# Pairing a strand and packing a helix against a YbjN domain

An exposed strand edge beside a greasy, acid-rimmed helix poses a mixed chemical problem: a binder must satisfy backbone hydrogen bonds, cover nonpolar side chains and accommodate carboxylates, all at once. This site belongs to a YbjN domain-containing protein from Pedobacter sp. BS3, and the binder was an 85-residue miniprotein. Every structure and every change in binding described here was computed, not measured.

Target sequence: MFLFGIAGTNGSFQCFADLNEDESQFIFSSICGANTPAEKKRKMLELLNAINYKLFFGNFEMNWEDGEIRFRTSISYKNLNININFIEELIMTNIITMDKSLPSIMERMFGDISIEKAIEHATKEE

Starting binder: MIVIIYIKNKDYKLSSPSGKKMLRVLARVIKKLSKKGMTASMELVFNSKKGVVLYVNLDENEEELDIILQEFEDNDIEIERIEIL

The predicted pose of the binder on its target:
């Protein structure tokens, strides 16, 4: 298990990496630095689901009890020869997706951004 | 002890080619440390004013630092300085 932080230009978030060779699993999660307030949880789920639907890889998830938001990329590679490039892509896609989405998440959490604008900002090409 | 590694190139941004290179190197470090049964506490800071800084908590894991430095060298990542606290 491996923990590290990312402090980027769009915000700070923690990361968790677990490469379990015995179970042939790799899980990478980035954790949003702020928790969704209780009154914003349903609005946040709408945004996270809309973002997820447009992604090729990985998913946002929110802990309903405390409003914690994570982005998870993972692979099970039992009986496969896994290339290091796949692990790199899962990590890179994860961190970049969280950083890209963070402004929209924060505006939805603390502001009043419309879901359409939040999705556009979170999913536009750069 | 805490080791602070300052990266020489100050133009590392997370989404830039240089930032993506750093993330690839981090992925390779994670894989190597995991294969050795090691765990680590690290913080990678992408800051436009300070560039990229890596904080590493090294209790009895000097091998962890060696692995990190070797990956930096193998990928042509230049280090400005290293501080030990």
């Amino acid at each position: 298990m491996f923990l590290f932080g990312i402090a980027g230009t769009n915000g700070s978030f923690q990361c968790f990496a677990d490469l379990n060779e015995d179970e042939s699993q790799f899980i990478f999660s980035s954790i949003c630095g702020a928790n969704t307030p209780a009154e914003k949880k349903r609005k946040m789920l709408e945004l996270l689901n809309a973002i997820n639907y447009k992604l090729f890889f990985g998913n946002f998830e929110m802990n309903w009890e405390d409003g914690e938001i994570r982005f998870r990329t993972s692979i099970s590679y039992k009986n496969l020869n896994i290339n290091i490039n796949f692990i790199e892509e899962l990590i890179m896609t994860n961190i970049i997706t969280m950083d890209k989405s963070l402004p929209s998440i924060m505006e939805r959490m603390f502001g009043d951004i419309s879901i359409e604008k939040a999705i556009e900002h979170a999913t536009k090409e750069e | 002890m805490i080791v602070i590694i300052y990266i020489k190139n100050k133009d590392y941004k997370l989404s830039s080619p240089s930032g993506k290179k750093m993330l690839r190197v981090l992925a390779r470090v994670i894989k190597k440390l995991s294969k050795k049964g090691m765990t680590a506490s690290m913080e990678l800071v992408f800051n436009s004013k300070k560039g990229v800084v890596l904080y590493v908590n090294l209790d009895e894991n000097e091998e962890e630092l060696d692995i990190i430095l070797q990956e930096f060298e193998d990928n042509d990542i230049e280090i400005e300085r290293i501080e030990i606290l």

In the starting model, the binder's second strand (M42 to F46) paired with the target's backbone at L3, G5 and A7. Its first helix lay across target F2, F4 and L19 and the target helix running from I84 to D99. Each variant was built on, and compared with, the incumbent, meaning the best design so far. Mutations always refer to the binder, and target residues are labelled as such.

## 1. K31E/F46Q

The K31E/F46Q variant was evaluated, and the predicted verdict was detrimental. K31 had packed against target L19 and I84, while F46 had made a backbone hydrogen bond with target A7. The variant gave no reliable pose. A new carboxylate near target E88 may have been unwelcome, but neither mutation was tested alone.

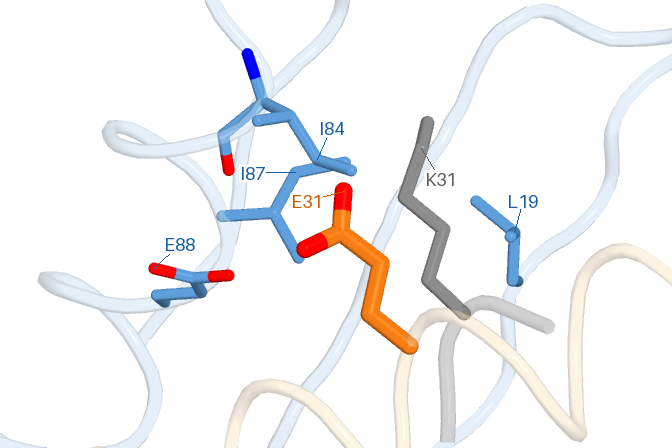
K31E near target L19, I84, I87 and E88, with the old side chain in gray, the new one in orange and target residues in blue. The close-ups each come from a single predicted structure, whose polar contacts are dashed; the text counts only contacts that most of the models share.

## 2. M38L

According to the prediction, M38L made the binder no better or worse at holding the target. This loop methionine had no stable partner, and leucine only grazed target F2. The starting design remained the incumbent.

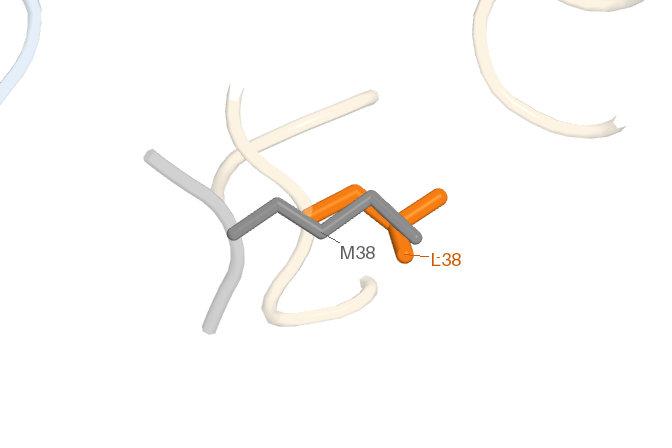
M38L, with no target residue close enough to be drawn.

## 3. A40V

The takeaway for A40V was that predicted binding improved. Both residues packed against target F2, so valine's extra methyl groups probably covered the aromatic ring more fully. The gain came despite losses elsewhere, including the backbone bond between binder M42 and target L3. This variant became the incumbent.

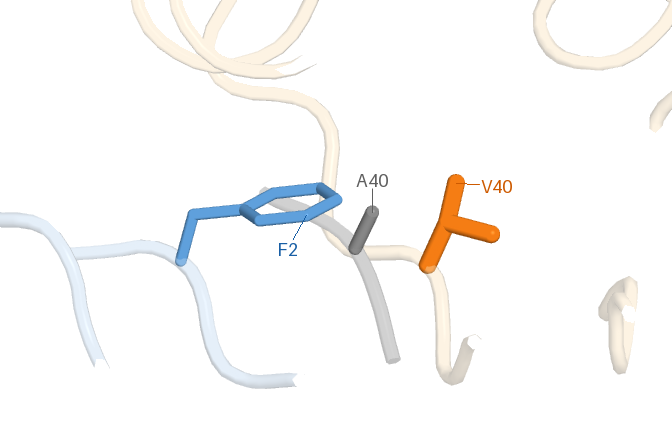
A40V beside target F2.

## 4. R24I/E43Q/L44E

For R24I/E43Q/L44E, the computed verdict was strongly detrimental. R24 had rested on target M92 and E43 on target G5, while L44 had packed against target I6 and hydrogen-bonded to the target strand. No dependable pose emerged. Burying glutamate in leucine's nonpolar spot is a plausible cause, though the other mutations may have contributed.

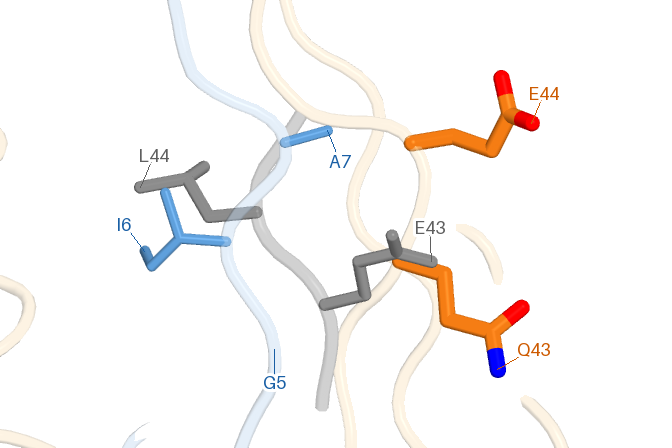
L44E and E43Q near target G5, I6 and A7, with the variant laid onto the earlier design's pose.

## 5. M42F

The prediction left M42F about level with the incumbent at holding the target. Packing moved from target F2 to target F4, and the backbone bond with target G5 survived. One hydrophobic contact apparently substituted for another, and the mutation was not kept.

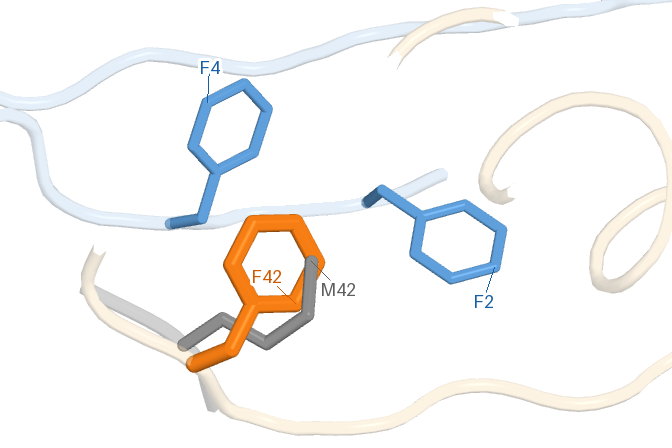
M42F with target F2 and F4.

## 6. V40A/E43R

With V40A/E43R, modelled binding deteriorated. Position 40 still touched target F2, position 43 still lay on target G5, and binder S34 gained packing against target L19. Undoing the helpful valine could explain the decline, which leaves the arginine's effect unknown.

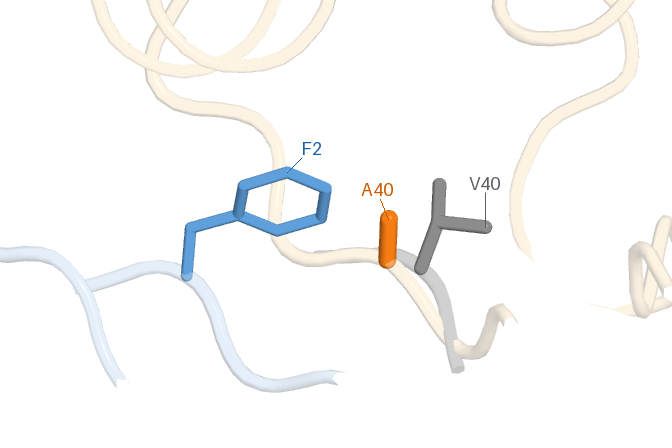
V40A next to target F2.

## 7. S15D/S34H

The S15D/S34H variant was predicted to be beneficial. Serine 15 had only brushed target I96, whereas aspartate packed against it and reached target K100 to form a salt bridge. Serine 34 had skimmed target F2 and L19, whereas histidine packed on target L19 and hydrogen-bonded to its backbone. Either larger polar side chain could account for the gain, and both entered the incumbent.

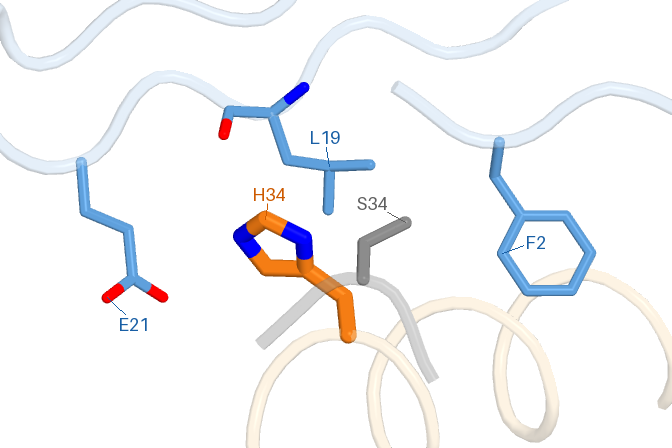
S34H with target F2, L19 and E21.

## 8. N9D/L26M/R28H

According to the prediction, N9D/L26M/R28H made the binder worse at holding the target. Position 9 stayed off the interface, but position 26 lost its packing against target F4. H28 touched target I84 and E88, replacing arginine's salt bridge to the glutamate with a hydrogen bond. Binder A27 also lost contact with target I91, so several causes were possible.

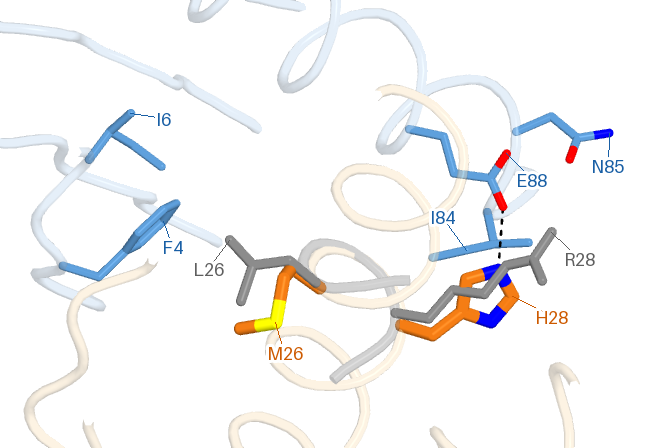
R28H and L26M with target F4, I6, I84, N85 and E88.

## 9. L26M

The takeaway for L26M alone was that predicted binding deteriorated. Contact with target F4 again disappeared, and new packing between binder R24 and target E88 did not compensate. Branched leucine seems to fit this ring better than flexible methionine, which may explain at least part of the previous result.

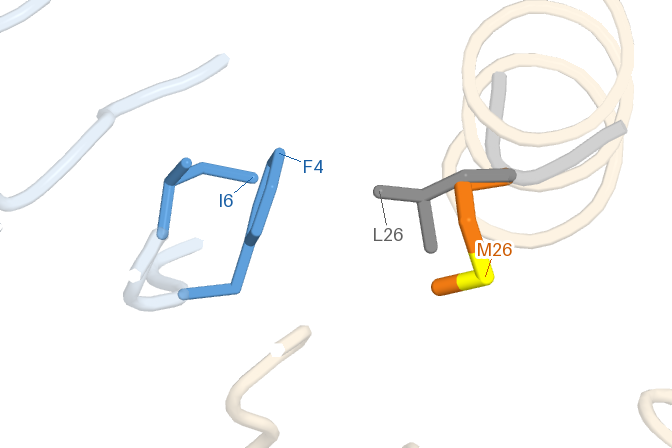
L26M near target F4 and I6.

## 10. D15K/A27L/V45I

For D15K/A27L/V45I, the predicted verdict was severely detrimental. Lysine at 15 removed the salt bridge to target K100 and brought like charges together. L27 packed on target F4 and I91, where alanine had touched target E88 and I91, while I45 kept valine's contact with target A7. Binder K20, L23 and R28 all lost packing, hinting that the bulkier residue at 27 disturbed the helix's seating.

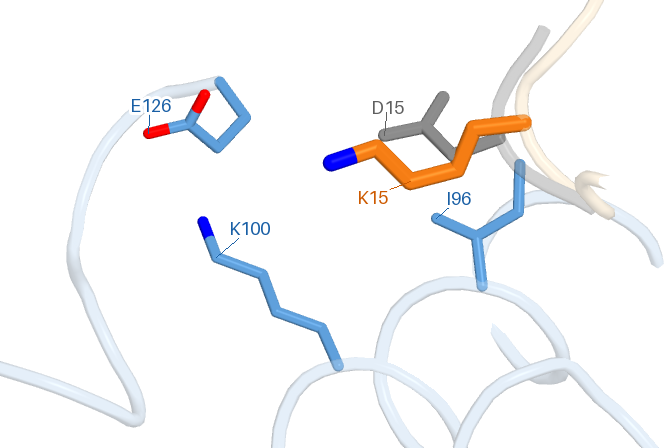
D15K with target I96, K100 and E126.

## 11. A27V/R28N/N47T

In the model, A27V/R28N/N47T made the binder far worse at holding the target. A27 had nestled against target E88 and I91, R28 had formed a salt bridge with target E88, and N47 had hydrogen-bonded to the backbone of target G8. The variant could not be placed with confidence. Crowding at 27 and lost charge at 28 are both suspects, but unproven ones.

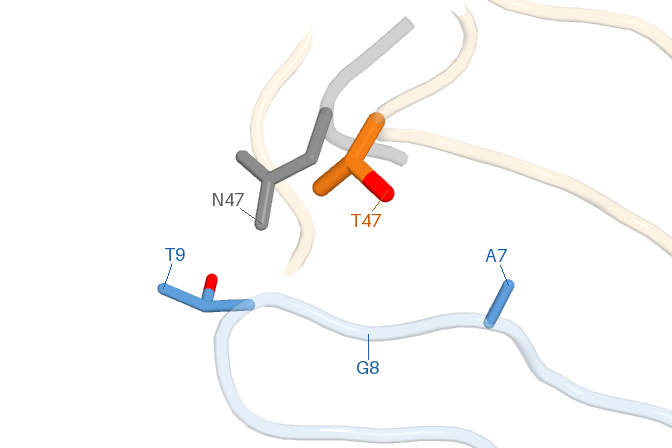
N47T near target A7, G8 and T9.

## 12. K20A/R28K

With K20A/R28K, computed binding deteriorated sharply. K20 had lain across target M92 and I96, and alanine hardly reached the methionine. K28 still touched target E88 but made no salt bridge. Either loss could matter: lysine's hydrocarbon stem can supply packing, and its amine does not always replace arginine's broad guanidinium group.

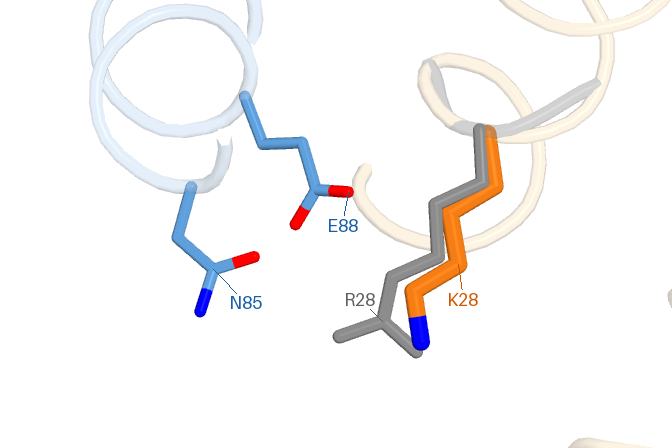
R28K with target N85 and E88.

## 13. L14V/K31Y

The L14V/K31Y variant was computed to be beneficial. V14 exchanged leucine's contact with target I95 for packing on target G8 and I96, plus a backbone hydrogen bond to target T9. Y31 covered target L19, I84 and I87, a nonpolar cluster well suited to a ring, where lysine had touched only target I84. Binder K35 also gained a salt bridge with target E21. Both mutations passed into the incumbent, their individual shares unresolved.

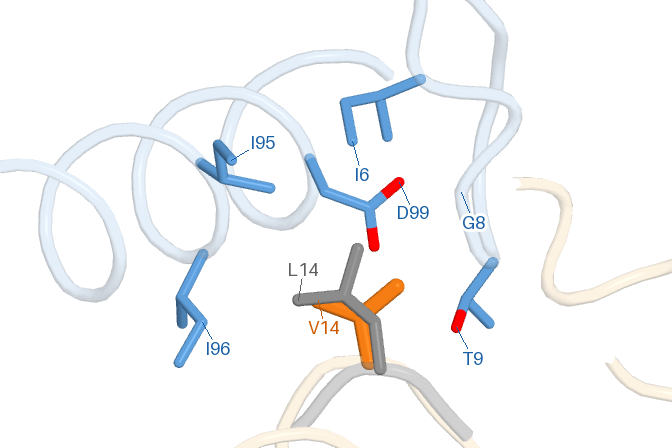
L14V with target I6, G8, T9, I95, I96 and D99.

## 14. K35R/F46N

According to the prediction, K35R/F46N made the binder much worse at holding the target. R35 preserved the salt bridge to target E21 but lost lysine's packing against it. N46 barely met target A7, giving up both phenylalanine's backbone bond there and its packing on target G8. The strand's end probably loosened, suggesting that a side chain can help hold backbone pairing in place.

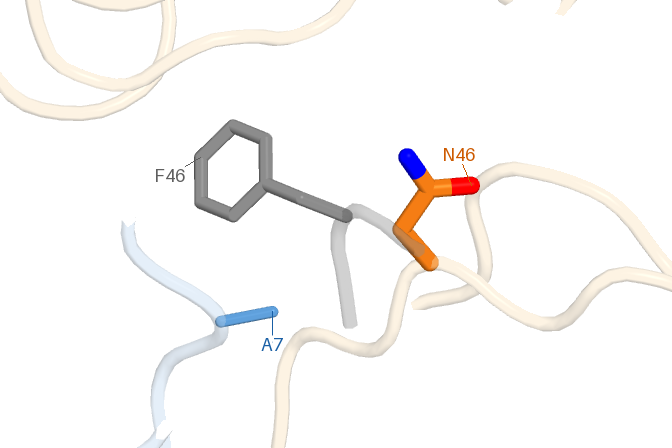
F46N near target A7, with the old binder laid onto the new pose.

## 15. M38L/S41E/V45T

The takeaway for M38L/S41E/V45T was that predicted binding improved. Position 38 still grazed target F2, position 41 lost a faint contact with target L3, and T45 packed on target A7 as valine had. Binder T39 gained packing against target F2. These small shifts do not clearly explain the gain, and M38L alone had been neutral earlier. All three mutations joined the incumbent.

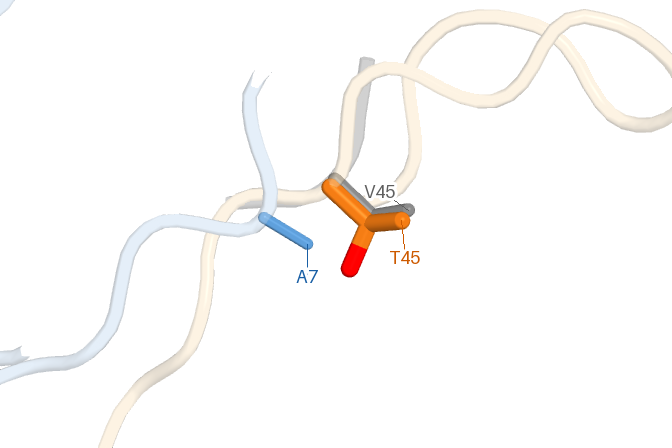
V45T beside target A7.

## 16. T39S/L44I

For T39S/L44I, the modelled verdict was detrimental. S39 still touched target F2, and I44 retained the strand bonds and packing on target I6 while adding target F4. However, binder L26 lost target F4, and binder H34 lost its hydrogen bond to target L19. Isoleucine's different branching may have displaced the neighbouring helix, though serine could also have played a part.

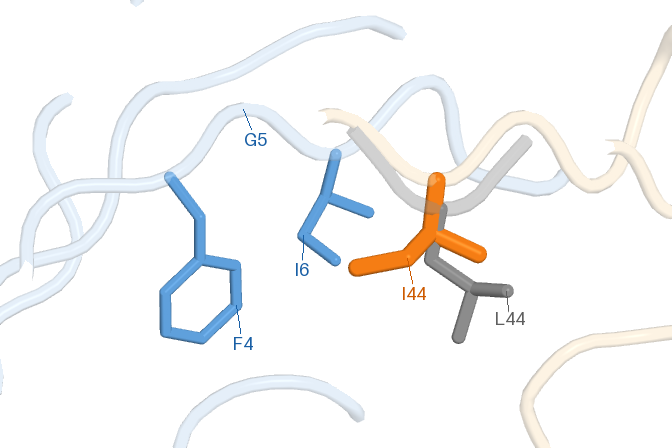
L44I with target F4, G5 and I6.

## 17. L38M/T39S/N75E

By the prediction, L38M/T39S/N75E left the binder worse at holding the target. Position 38 lost its light touch on target F2, S39 only skimmed the ring that threonine had packed against, and position 75 stayed off the interface. Both variants carrying T39S declined, suggesting a role for threonine's methyl group without isolating it.

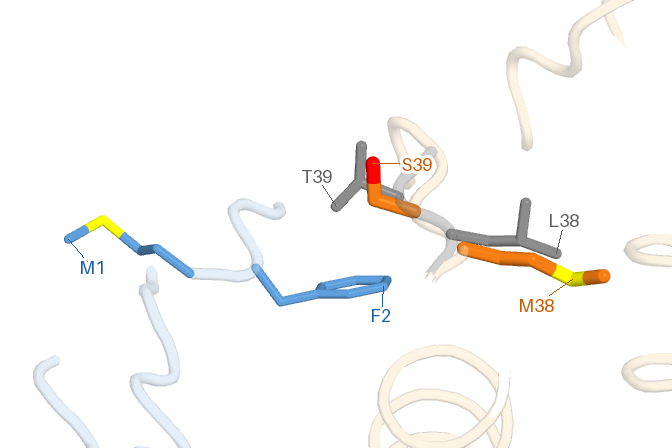
T39S and L38M near target M1 and F2.

## 18. R24N

With R24N, predicted binding deteriorated. Arginine had packed against target E88 and M92 and formed a salt bridge with target E89. Asparagine kept only the contact with target E88, and binder H34 lost its hydrogen bond to target L19. Both length and positive charge likely suited this position, and the incumbent stood.

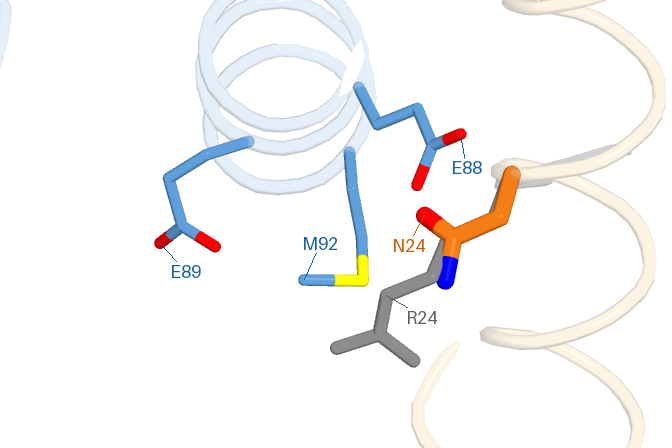
R24N with target E88, E89 and M92.

## What this target asks of a binder

The best design came from variant 15 and carried L14V, S15D, K31Y, S34H, M38L, A40V, S41E and V45T. It had a confidently modelled interface and was predicted to bind far better than the start.

Final binder: MIVIIYIKNKDYKVDSPSGKKMLRVLARVIYKLHKKGLTVEMELTFNSKKGVVLYVNLDENEEELDIILQEFEDNDIEIERIEIL

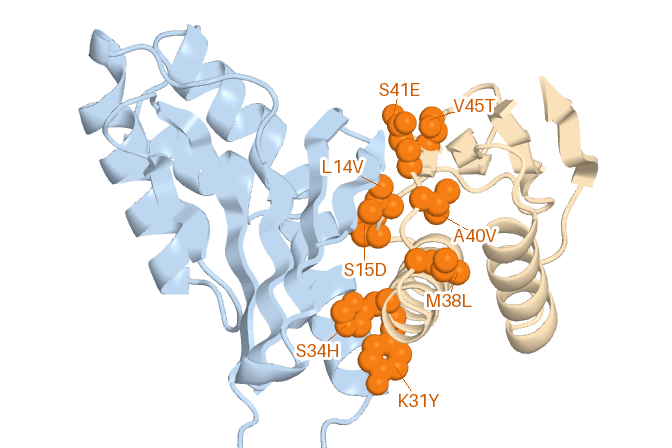
The final complex, with the target in pale blue, the binder in pale orange and side chains that differ from the start as orange spheres.

The predictions favor a binder strand paired with target G5 and A7, supported by leucine at 44 and phenylalanine at 46. Around target F2 and F4, they favor leucine at 26 and valine at 40, although the latter's direct contact was not evident in the final model. Binder I30, L33, T39 and M42 also covered these rings.

Along the binder's helix, L23 and a small A27 met the target's nonpolar face, and the long K20 covered target M92 and I96. Arginines at 24 and 28 paired with target E89 and E88, and K35 with target E21. Tyrosine at 31 and histidine at 34 around target L19, like valine at 14 and aspartate at 15 near target I96, were favored as parts of paired mutations. The salt bridge from D15 did not persist in the final model.

The clearest substitutions to avoid, according to the predictions, are methionine at 26 and asparagine at 24. Combined mutations also argue, less directly, against enlarging A27, shortening K20, replacing R28, or putting polar side chains at 44 and 46.